Reading an antibody interface with a bacterial cupin

The starting design is an antibody Fv whose heavy and light chains both rest on a bacterial cupin type-2 domain-containing protein. All structures and binding effects described here are computed, and none has been measured.

The target sequence is: MKVLTLADFQQFSSEKMKKNNLFQTPRFFCDIYCFEPGQEQKGHIHGEQDKVYIVLEGEGTFQVGSEKQVLRPGQGTMAPAGDEHGVKNHTQQRLKVLVFVAPNQA

The starting design is: VH: QVQLQESGPGLVKPSQTLSLTCSFSGFALLFGDDYVGWIRQPSGKGLEWLAHIDDFDRIRYNPSLKSRLTISKDTSKNQVSLKITSVTAADTAVYFCARIDEQYDIIEDWGQGTLVTVSS VL: DIQMTQSTSSLSASVGDRVTITCRASQDIRNFLSWYQQKPGKAVKLLIYYSDKLQSGVPSRFSGSGSGTDYTLTISSLQQEDFATYFCLQNRKSPRTFGQGTKLEIK

Structure prediction before any mutation:
Amino acid sequence: MKVLTLADFQQFSSEKMKKNNLFQTPRFFCDIYCFEPGQEQKGHIHGEQDKVYIVLEGEGTFQVGSEKQVLRPGQGTMAPAGDEHGVKNHTQQRLKVLVFVAPNQA
Amino acid sequence: QVQLQESGPGLVKPSQTLSLTCSFSGFALLFGDDYVGWIRQPSGKGLEWLAHIDDFDRIRYNPSLKSRLTISKDTSKNQVSLKITSVTAADTAVYFCARIDEQYDIIEDWGQGTLVTVSS
Amino acid sequence: DIQMTQSTSSLSASVGDRVTITCRASQDIRNFLSWYQQKPGKAVKLLIYYSDKLQSGVPSRFSGSGSGTDYTLTISSLQQEDFATYFCLQNRKSPRTFGQGTKLEIK
Repeated sequence: MKVLTLADFQQFSSEKMKKNNLFQTPRFFCDIYCFEPGQEQKGHIHGEQDKVYIVLEGEGTFQVGSEKQVLRPGQGTMAPAGDEHGVKNHTQQRLKVLVFVAPNQA
Repeated sequence: QVQLQESGPGLVKPSQTLSLTCSFSGFALLFGDDYVGWIRQPSGKGLEWLAHIDDFDRIRYNPSLKSRLTISKDTSKNQVSLKITSVTAADTAVYFCARIDEQYDIIEDWGQGTLVTVSS
Repeated sequence: DIQMTQSTSSLSASVGDRVTITCRASQDIRNFLSWYQQKPGKAVKLLIYYSDKLQSGVPSRFSGSGSGTDYTLTISSLQQEDFATYFCLQNRKSPRTFGQGTKLEIK
């Protein structure tokens, strides 16, 4: 049984948002995305991959398709394959987001 | 400015292992925003996608070739390598290294290509 | 695998012409299509991604259109530097697959 502690996978970068890989198989991967204030993941579109976002800490603006919403800890959303999606830390606090993507790699 | 440069043996004998190296600059496999991959073009034929890898060793192989392919990286040198085992004349091609942008999963930058000939 | 077909392998045109190049997928690819330009002795160049989005630094005379299985690259007024081979690529479903290419030649 592989056990990890989330606190060990929460690195930030001053250059841009940081992805921290937790688990992966050929069928999926799981990351924590860490955003300093103002950092963002610009709009993304994937052909095969569904992406789940769950906010762990802070709050951010999430885009799925043409819709945008602010999400807070304990809230999540999902971007199906084909839908444009992105995240912006619009706040002055750090944002940490649990991310699930299936399948692995496009 | 993004640059990718392929290097390889030029000539490989049948049944041997073909090894290719891509050296790149202008980006790094550090933030999960890019992957580096390999495409080949046999003479007079279409392009064929082979494999790609990111900074977390997230790897995808072309299923038709998966059993013969190994992709790996050396992030300290900004290099990605591809090995193809048990080569035949059908593996004779120009081999391209490429940067794939994770945002749209598109091939954004290509190397110039290197010719590999499989001949006895 | 999704097969990509470019029914025209070679096409002759003159500077100033409007040129269209077509690409057909064996199944719906939901605009996950890009267009590339290949010239002898030069790196392959991305022109259009996601069916109709122009890559930065590409002249506005290039445009893409289409949906479903049928996609088109248009060059609105052909320039001398546009004589090249053009191919499409689908990234809707792994493995990525390419059209065979259309060579655009001087008439």

Numbering runs sequentially along each chain, without an antibody scheme. In the heavy chain, Phe31, Gly32 and Asp33 meet target Glu15, Lys16 and Lys19, Phe56 lies against target Lys19 and Asn21, and Arg58 pairs with target Asp31. Heavy residues 102 to 105, in CDR-H3, follow the target loop from Gly43 to His46. Light Phe32 and Tyr50 both touch Ile45 in that loop.

The first mutant, light F32G with light Y50L, is a far poorer predicted binder. Neither new residue keeps a steady contact, whereas light Phe32 also covered target His46, Gly47 and Gly82. CDR-H3 loses two hydrogen bonds as well. Stripping both rings from target Ile45 probably removes useful hydrophobic packing.

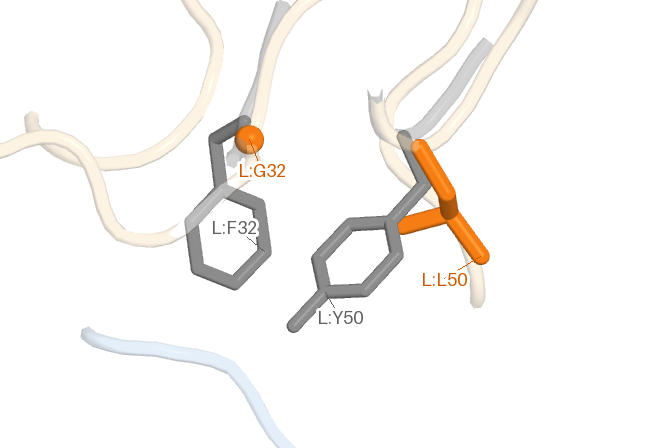
Light F32G and Y50L are shown with the old binder laid onto the new pose, old side chains gray and new ones orange, with no target residue (otherwise blue) near enough to draw. Here and below, any dashes link polar atoms that lie close in one sampled model; a bond that most other predictions lack is treated as absent in the text.

Heavy Y104S with light K93Y is predicted to impair binding. The small serine sits against target His44, where the tyrosine lay on Ile45, and light Tyr93 only grazes target Glu48, which the lysine packed against. Heavy Glu102 also loses its hydrogen bonds to target His44 and His46. Either the lost ring or the lost positive charge could contribute.

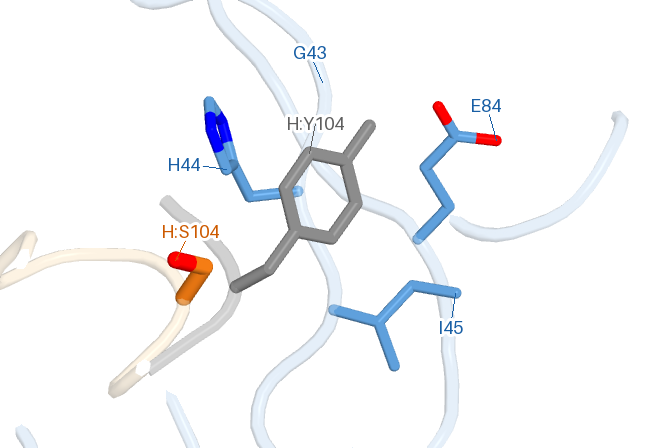
Heavy Y104S is shown with target Gly43, His44, Ile45 and Glu84.

Combining heavy L30T and Q103D gives a better predicted binder. Heavy position 30 skims target Lys18 both before and after. Heavy Gln103 bonded to the backbone of target Gly43 and Ile45, while Asp103 forms a salt bridge with target Lys19 and a hydrogen bond to Gln41. It takes over Lys19 from heavy Glu102, so a better placed carboxylate may explain the gain, although the substitutions are not tested apart. Both enter the parent sequence, the best design so far and the base for the next mutant.

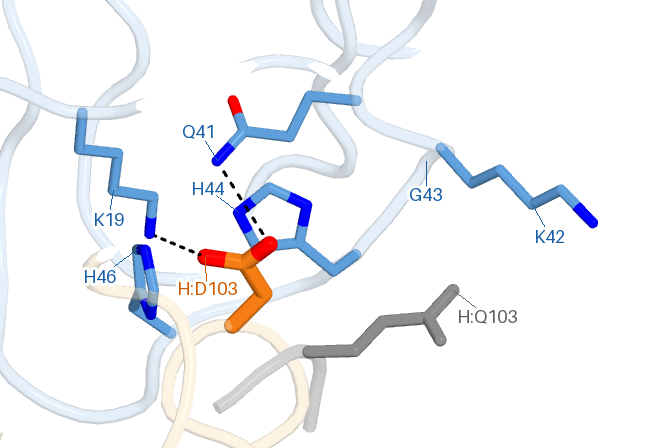
Heavy Q103D is shown with target Lys19, Gln41, Lys42, Gly43, His44 and His46.

Heavy Y35Q with light Y50R leaves predicted binding about the same. The glutamine turns a faint contact with target Gln105 into a hydrogen bond, while the arginine gives up most of the packing on target Ile45. These effects may cancel, and neither substitution is kept.

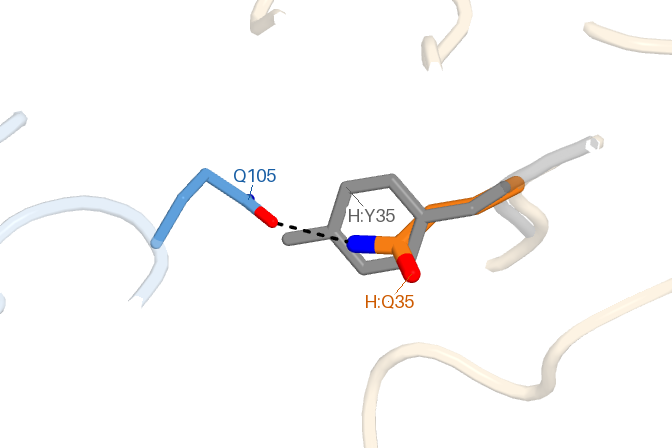
Heavy Y35Q is shown beside target Gln105.

Heavy D33N and F56A together are predicted to diminish binding greatly. Neutral Asn33 trades the salt bridge to target Lys16 for a bond to the Met17 backbone. Heavy Ala56 still reaches target Asn21 but no longer Lys19 or Asn20. Heavy Asp34 picks up target Lys16, apparently without making up for the missing charge and ring.

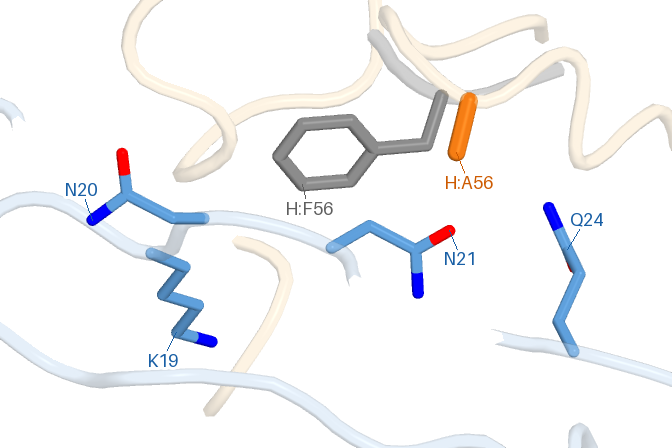
Heavy F56A is shown with target Lys19, Asn20, Asn21 and Gln24.

The mutant carrying heavy D33Y and light Y50N is a poorer predicted binder. The new tyrosine spreads over target Lys16, Met17 and Lys19 but cannot form the aspartate's salt bridge, and light Asn50 lets go of target Ile45. The added surface seems not to repay these losses.

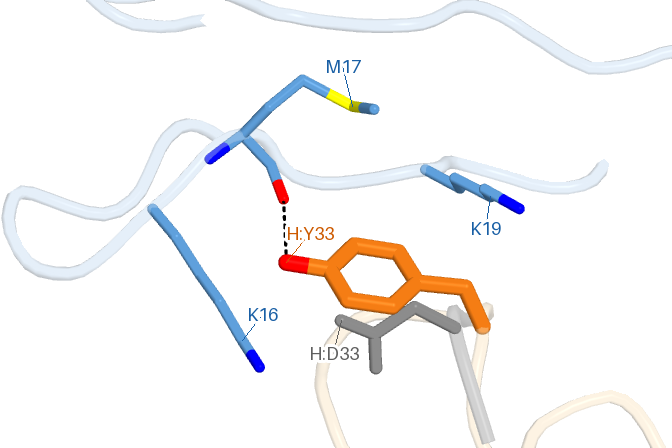
Heavy D33Y is shown with target Lys16, Met17 and Lys19.

Heavy F31E with light K93H is predicted to impair binding severely. In the parent sequence, heavy Phe31 covers target Ser13, Glu15 and Lys16, and its backbone bonds to that of Lys19. Glutamate replaces all this with a salt bridge to target Lys16, while light His93 hardly reaches target Glu48. An exposed ion pair competes with water and may be a poor exchange for a well seated ring.

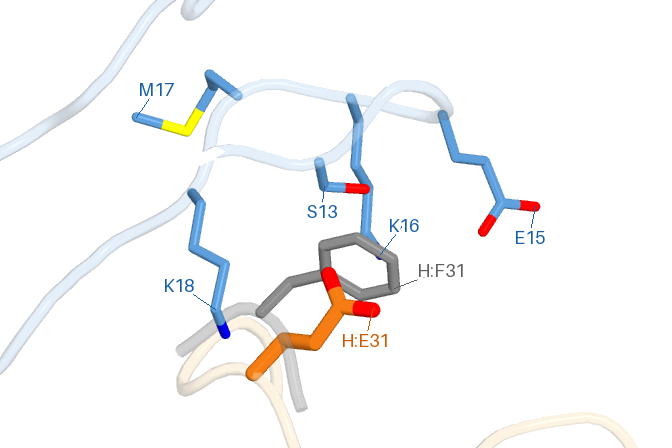
Heavy F31E is shown with target Ser13, Glu15, Lys16, Met17 and Lys18.

Pairing heavy G32I with light R30W yields a much poorer predicted binder. The tryptophan settles on target Gly82, where arginine only brushed Ala81. However, heavy residues 31 and 32 both lose their backbone bonds to target Lys19, and the Phe31 ring leaves target Glu15 and Lys16. Glycine may permit a loop shape that branched isoleucine cannot adopt.

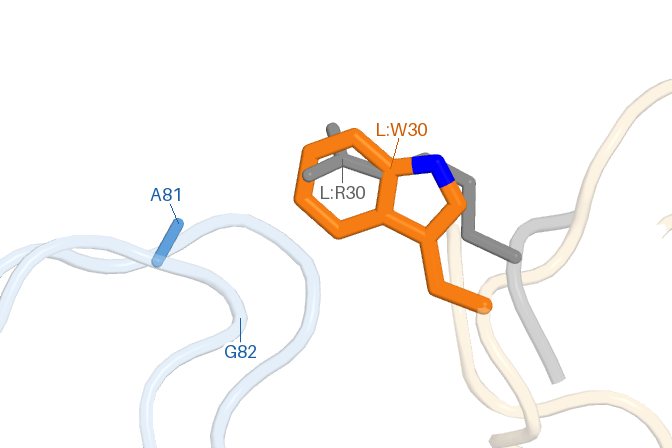
Light R30W is shown with target Ala81 and Gly82.

Heavy F31W and G32D are predicted to diminish binding sharply. Tryptophan, though larger than phenylalanine, makes only glancing contacts. Heavy Asp32 pairs with target Lys16, but heavy Asp33 loses that same partner, and the backbone bonds to target Lys19 disappear. The salt bridge seems merely to move while the fit deteriorates.

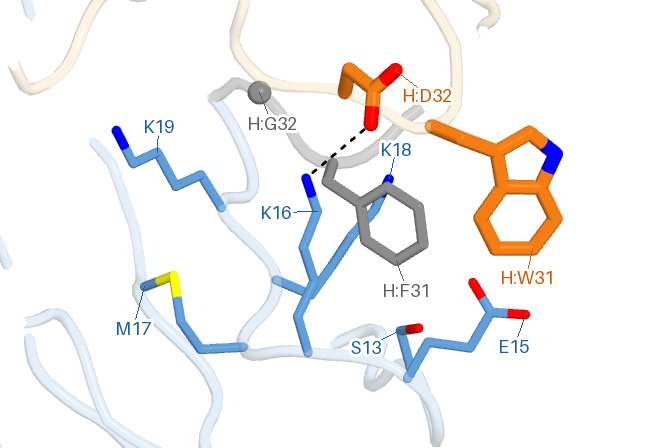
Heavy F31W and G32D are shown with target Ser13 and Glu15 through Lys19.

With heavy F31R and H52L, the design is a far poorer predicted binder. Arginine forms a salt bridge with target Glu15 in place of the ring's packing and the backbone bond. Leucine loses the histidine's faint contacts with target Gln105 and Ala106. Neither sign of charge appears to stand in for heavy Phe31, though each comes with a second substitution.

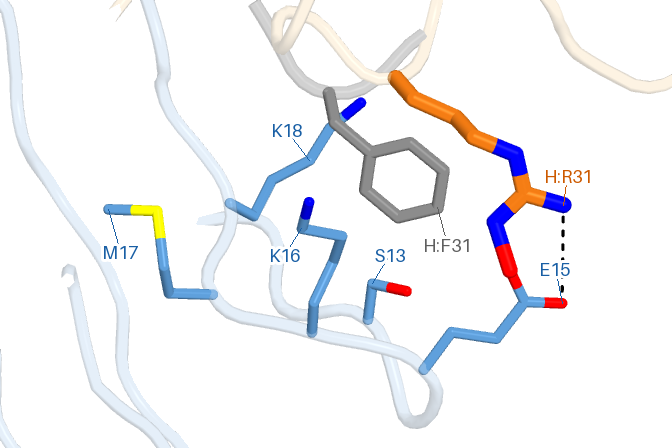
Heavy F31R is shown with target Ser13 and Glu15 through Lys18.

Heavy G32L with D33L is predicted to impair binding greatly. The old residues supplied a backbone bond to target Lys19 and a salt bridge to Lys16. The mutant cannot be placed reliably on the target, so its contacts offer no explanation.

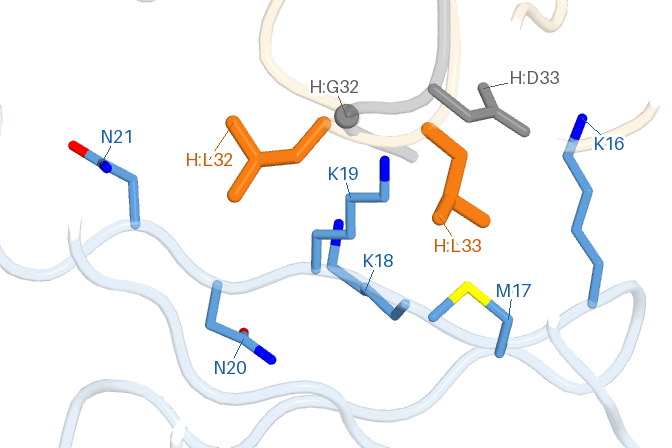
Heavy G32L and D33L are shown with target Lys16 through Asn21.

Heavy F31Y and G32I make a much poorer predicted binder. Isoleucine leans on target Lys16 but lacks glycine's bond to Lys19, and tyrosine gives up the phenylalanine's contacts, merely brushing target Lys18. The added hydroxyl need not be the cause, since heavy Phe31 itself was dislodged in the earlier G32I mutant.

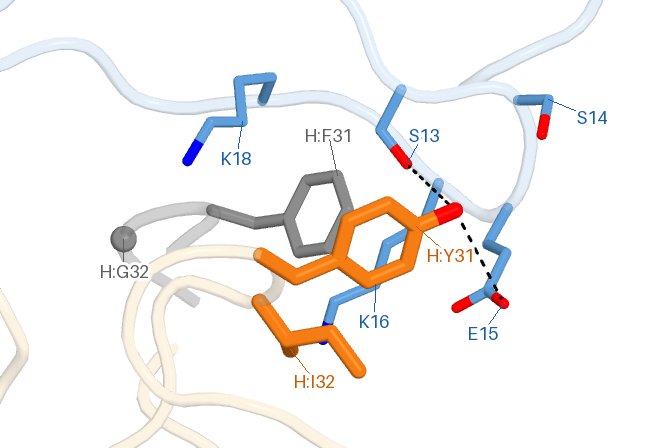
Heavy F31Y and G32I are shown with target Ser13, Ser14, Glu15, Lys16 and Lys18, the old binder laid onto the new pose.

Heavy G32D with light F32Y is predicted to diminish binding steeply. The pose shifts, and light Tyr32 bonds to target Gly43 and Glu84 instead of covering Ile45 through Gly47. New salt bridges reach target Lys16, yet heavy Phe31 loses packing and both backbone bonds to target Lys19 go. Every mutant replacing heavy Gly32 fares badly, which suggests that the loop needs glycine there.

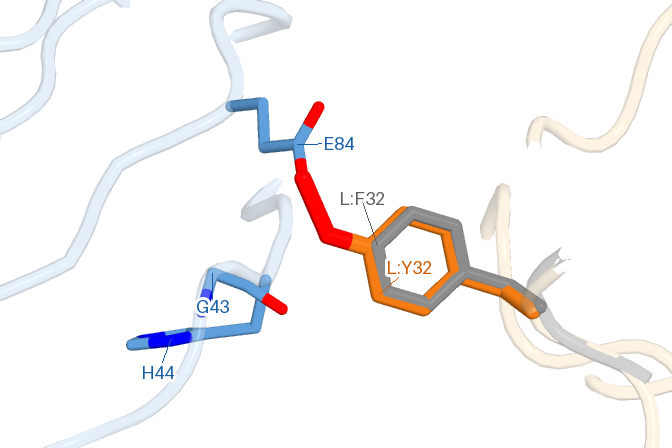
Light F32Y is shown with target Gly43, His44 and Glu84, the old binder laid onto the new pose.

Heavy Y104F and D105E are predicted to boost binding. Phenylalanine gives up the tyrosine's hydrogen bond to target Gly43 but extends its packing from His44 to Lys42 and Gly43. Heavy Asp105 has no steady contact in the parent sequence, whereas glutamate, one methylene longer, bonds to target His46. Ring fit and added reach may both help, and both substitutions are carried forward.

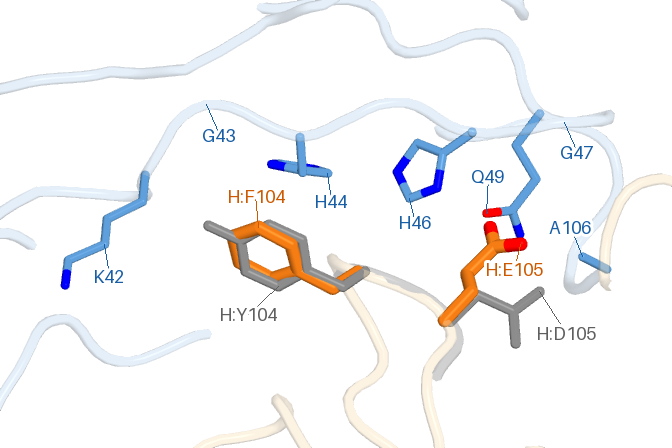
Heavy Y104F and D105E are shown with target Lys42, Gly43, His44, His46, Gly47, Gln49 and Ala106.

Heavy Y35L with light F32L is predicted to improve binding. Both leucines touch less than the rings did: heavy Leu35 only grazes target Gln105, and light Leu32 keeps target Ile45 but leaves His46 and Gly47. Meanwhile light Tyr50 gains a bond to the target Ile45 backbone, and heavy Glu105 packs against target His46. Smaller hydrophobic side chains may let their neighbours settle closer. Both join the parent sequence.

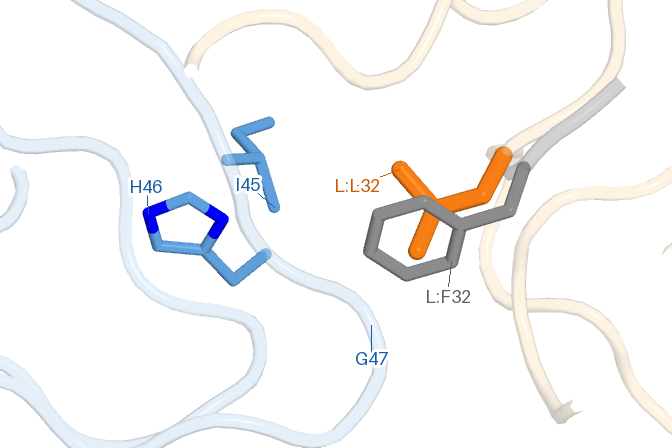
Light F32L is shown with target Ile45, His46 and Gly47.

After heavy D55V and light R30S, predicted binding is essentially unchanged. Heavy position 55 has no lasting contact either way, and serine loses only the arginine's slight touch on target Ala81 and Gly82. Both positions seem peripheral, and the parent sequence stands.

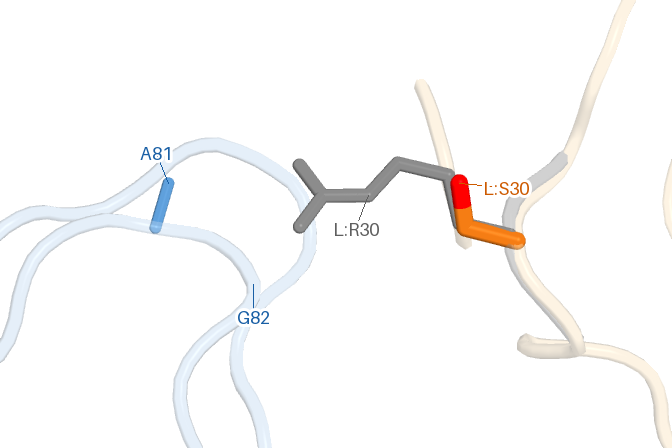
Light R30S is shown with target Ala81 and Gly82.

The mutant with heavy F56P and D103E is a far poorer predicted binder. Proline keeps target Asn21 and the bond to Gln24 but loses Lys19 and Asn20, as alanine did. Glutamate retains the aspartate's partners and adds a salt bridge to target Lys51 and hydrogen bonds to target Tyr33, His44 and His46. The lost ring may outweigh these gains, or burying the longer carboxylate may carry its own cost.

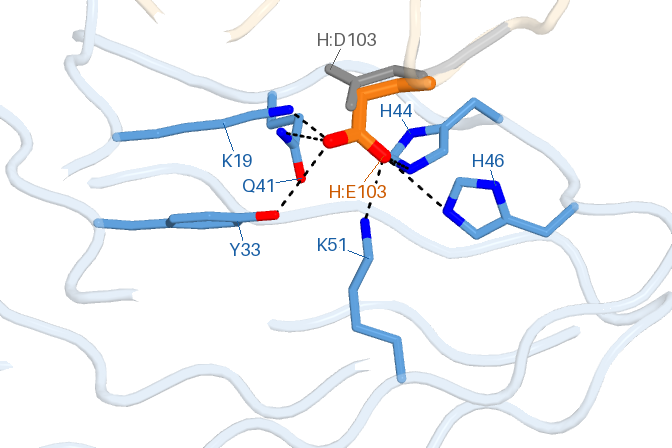
Heavy D103E is shown with target Lys19, Tyr33, Gln41, His44, His46 and Lys51.

The best design carries heavy L30T, Y35L, Q103D, Y104F and D105E with light F32L. It is a far better predicted binder than the start, and its interface is modelled with confidence.

Its sequence is: VH: QVQLQESGPGLVKPSQTLSLTCSFSGFALTFGDDLVGWIRQPSGKGLEWLAHIDDFDRIRYNPSLKSRLTISKDTSKNQVSLKITSVTAADTAVYFCARIDEDFEIIEDWGQGTLVTVSS VL: DIQMTQSTSSLSASVGDRVTITCRASQDIRNLLSWYQQKPGKAVKLLIYYSDKLQSGVPSRFSGSGSGTDYTLTISSLQQEDFATYFCLQNRKSPRTFGQGTKLEIK

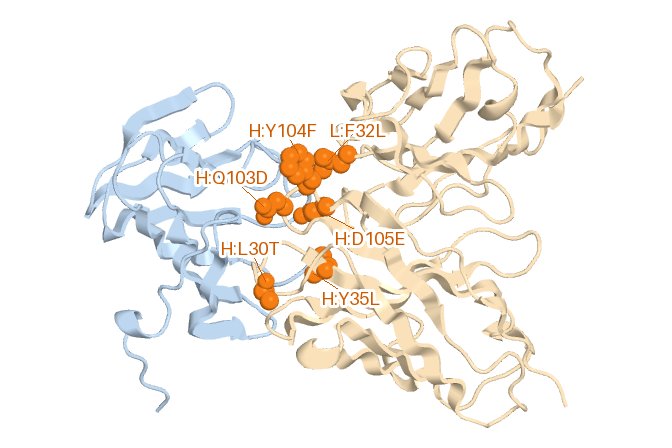
The whole final complex is shown with the target pale blue, the binder pale orange and the side chains that differ from the start as orange spheres.

Because the substitutions come in pairs, preferences at single positions remain inferences. Along target Ser13 to Asn21, the predictions favor phenylalanine at heavy 31 and 56, glycine at heavy 32, and aspartate at heavy 33 facing target Lys16. In CDR-H3 they favor a short acid at heavy 103 for target Lys19 and Gln41, an aromatic ring at heavy 104 against target Lys42 and His44, and a longer acid at heavy 105 to reach target His46.

Around target Ile45, the favored partners are light Leu32 and Tyr50, while light Lys93 suits target Glu48. Heavy Arg58 also keeps its salt bridge to target Asp31, though no alternative is tested. The predictions disfavor adding a side chain at heavy 32, neutralizing heavy 33, removing the ring at heavy 56, uncovering target Ile45, and trading the packing of heavy Phe31 for extra bulk or a new salt bridge.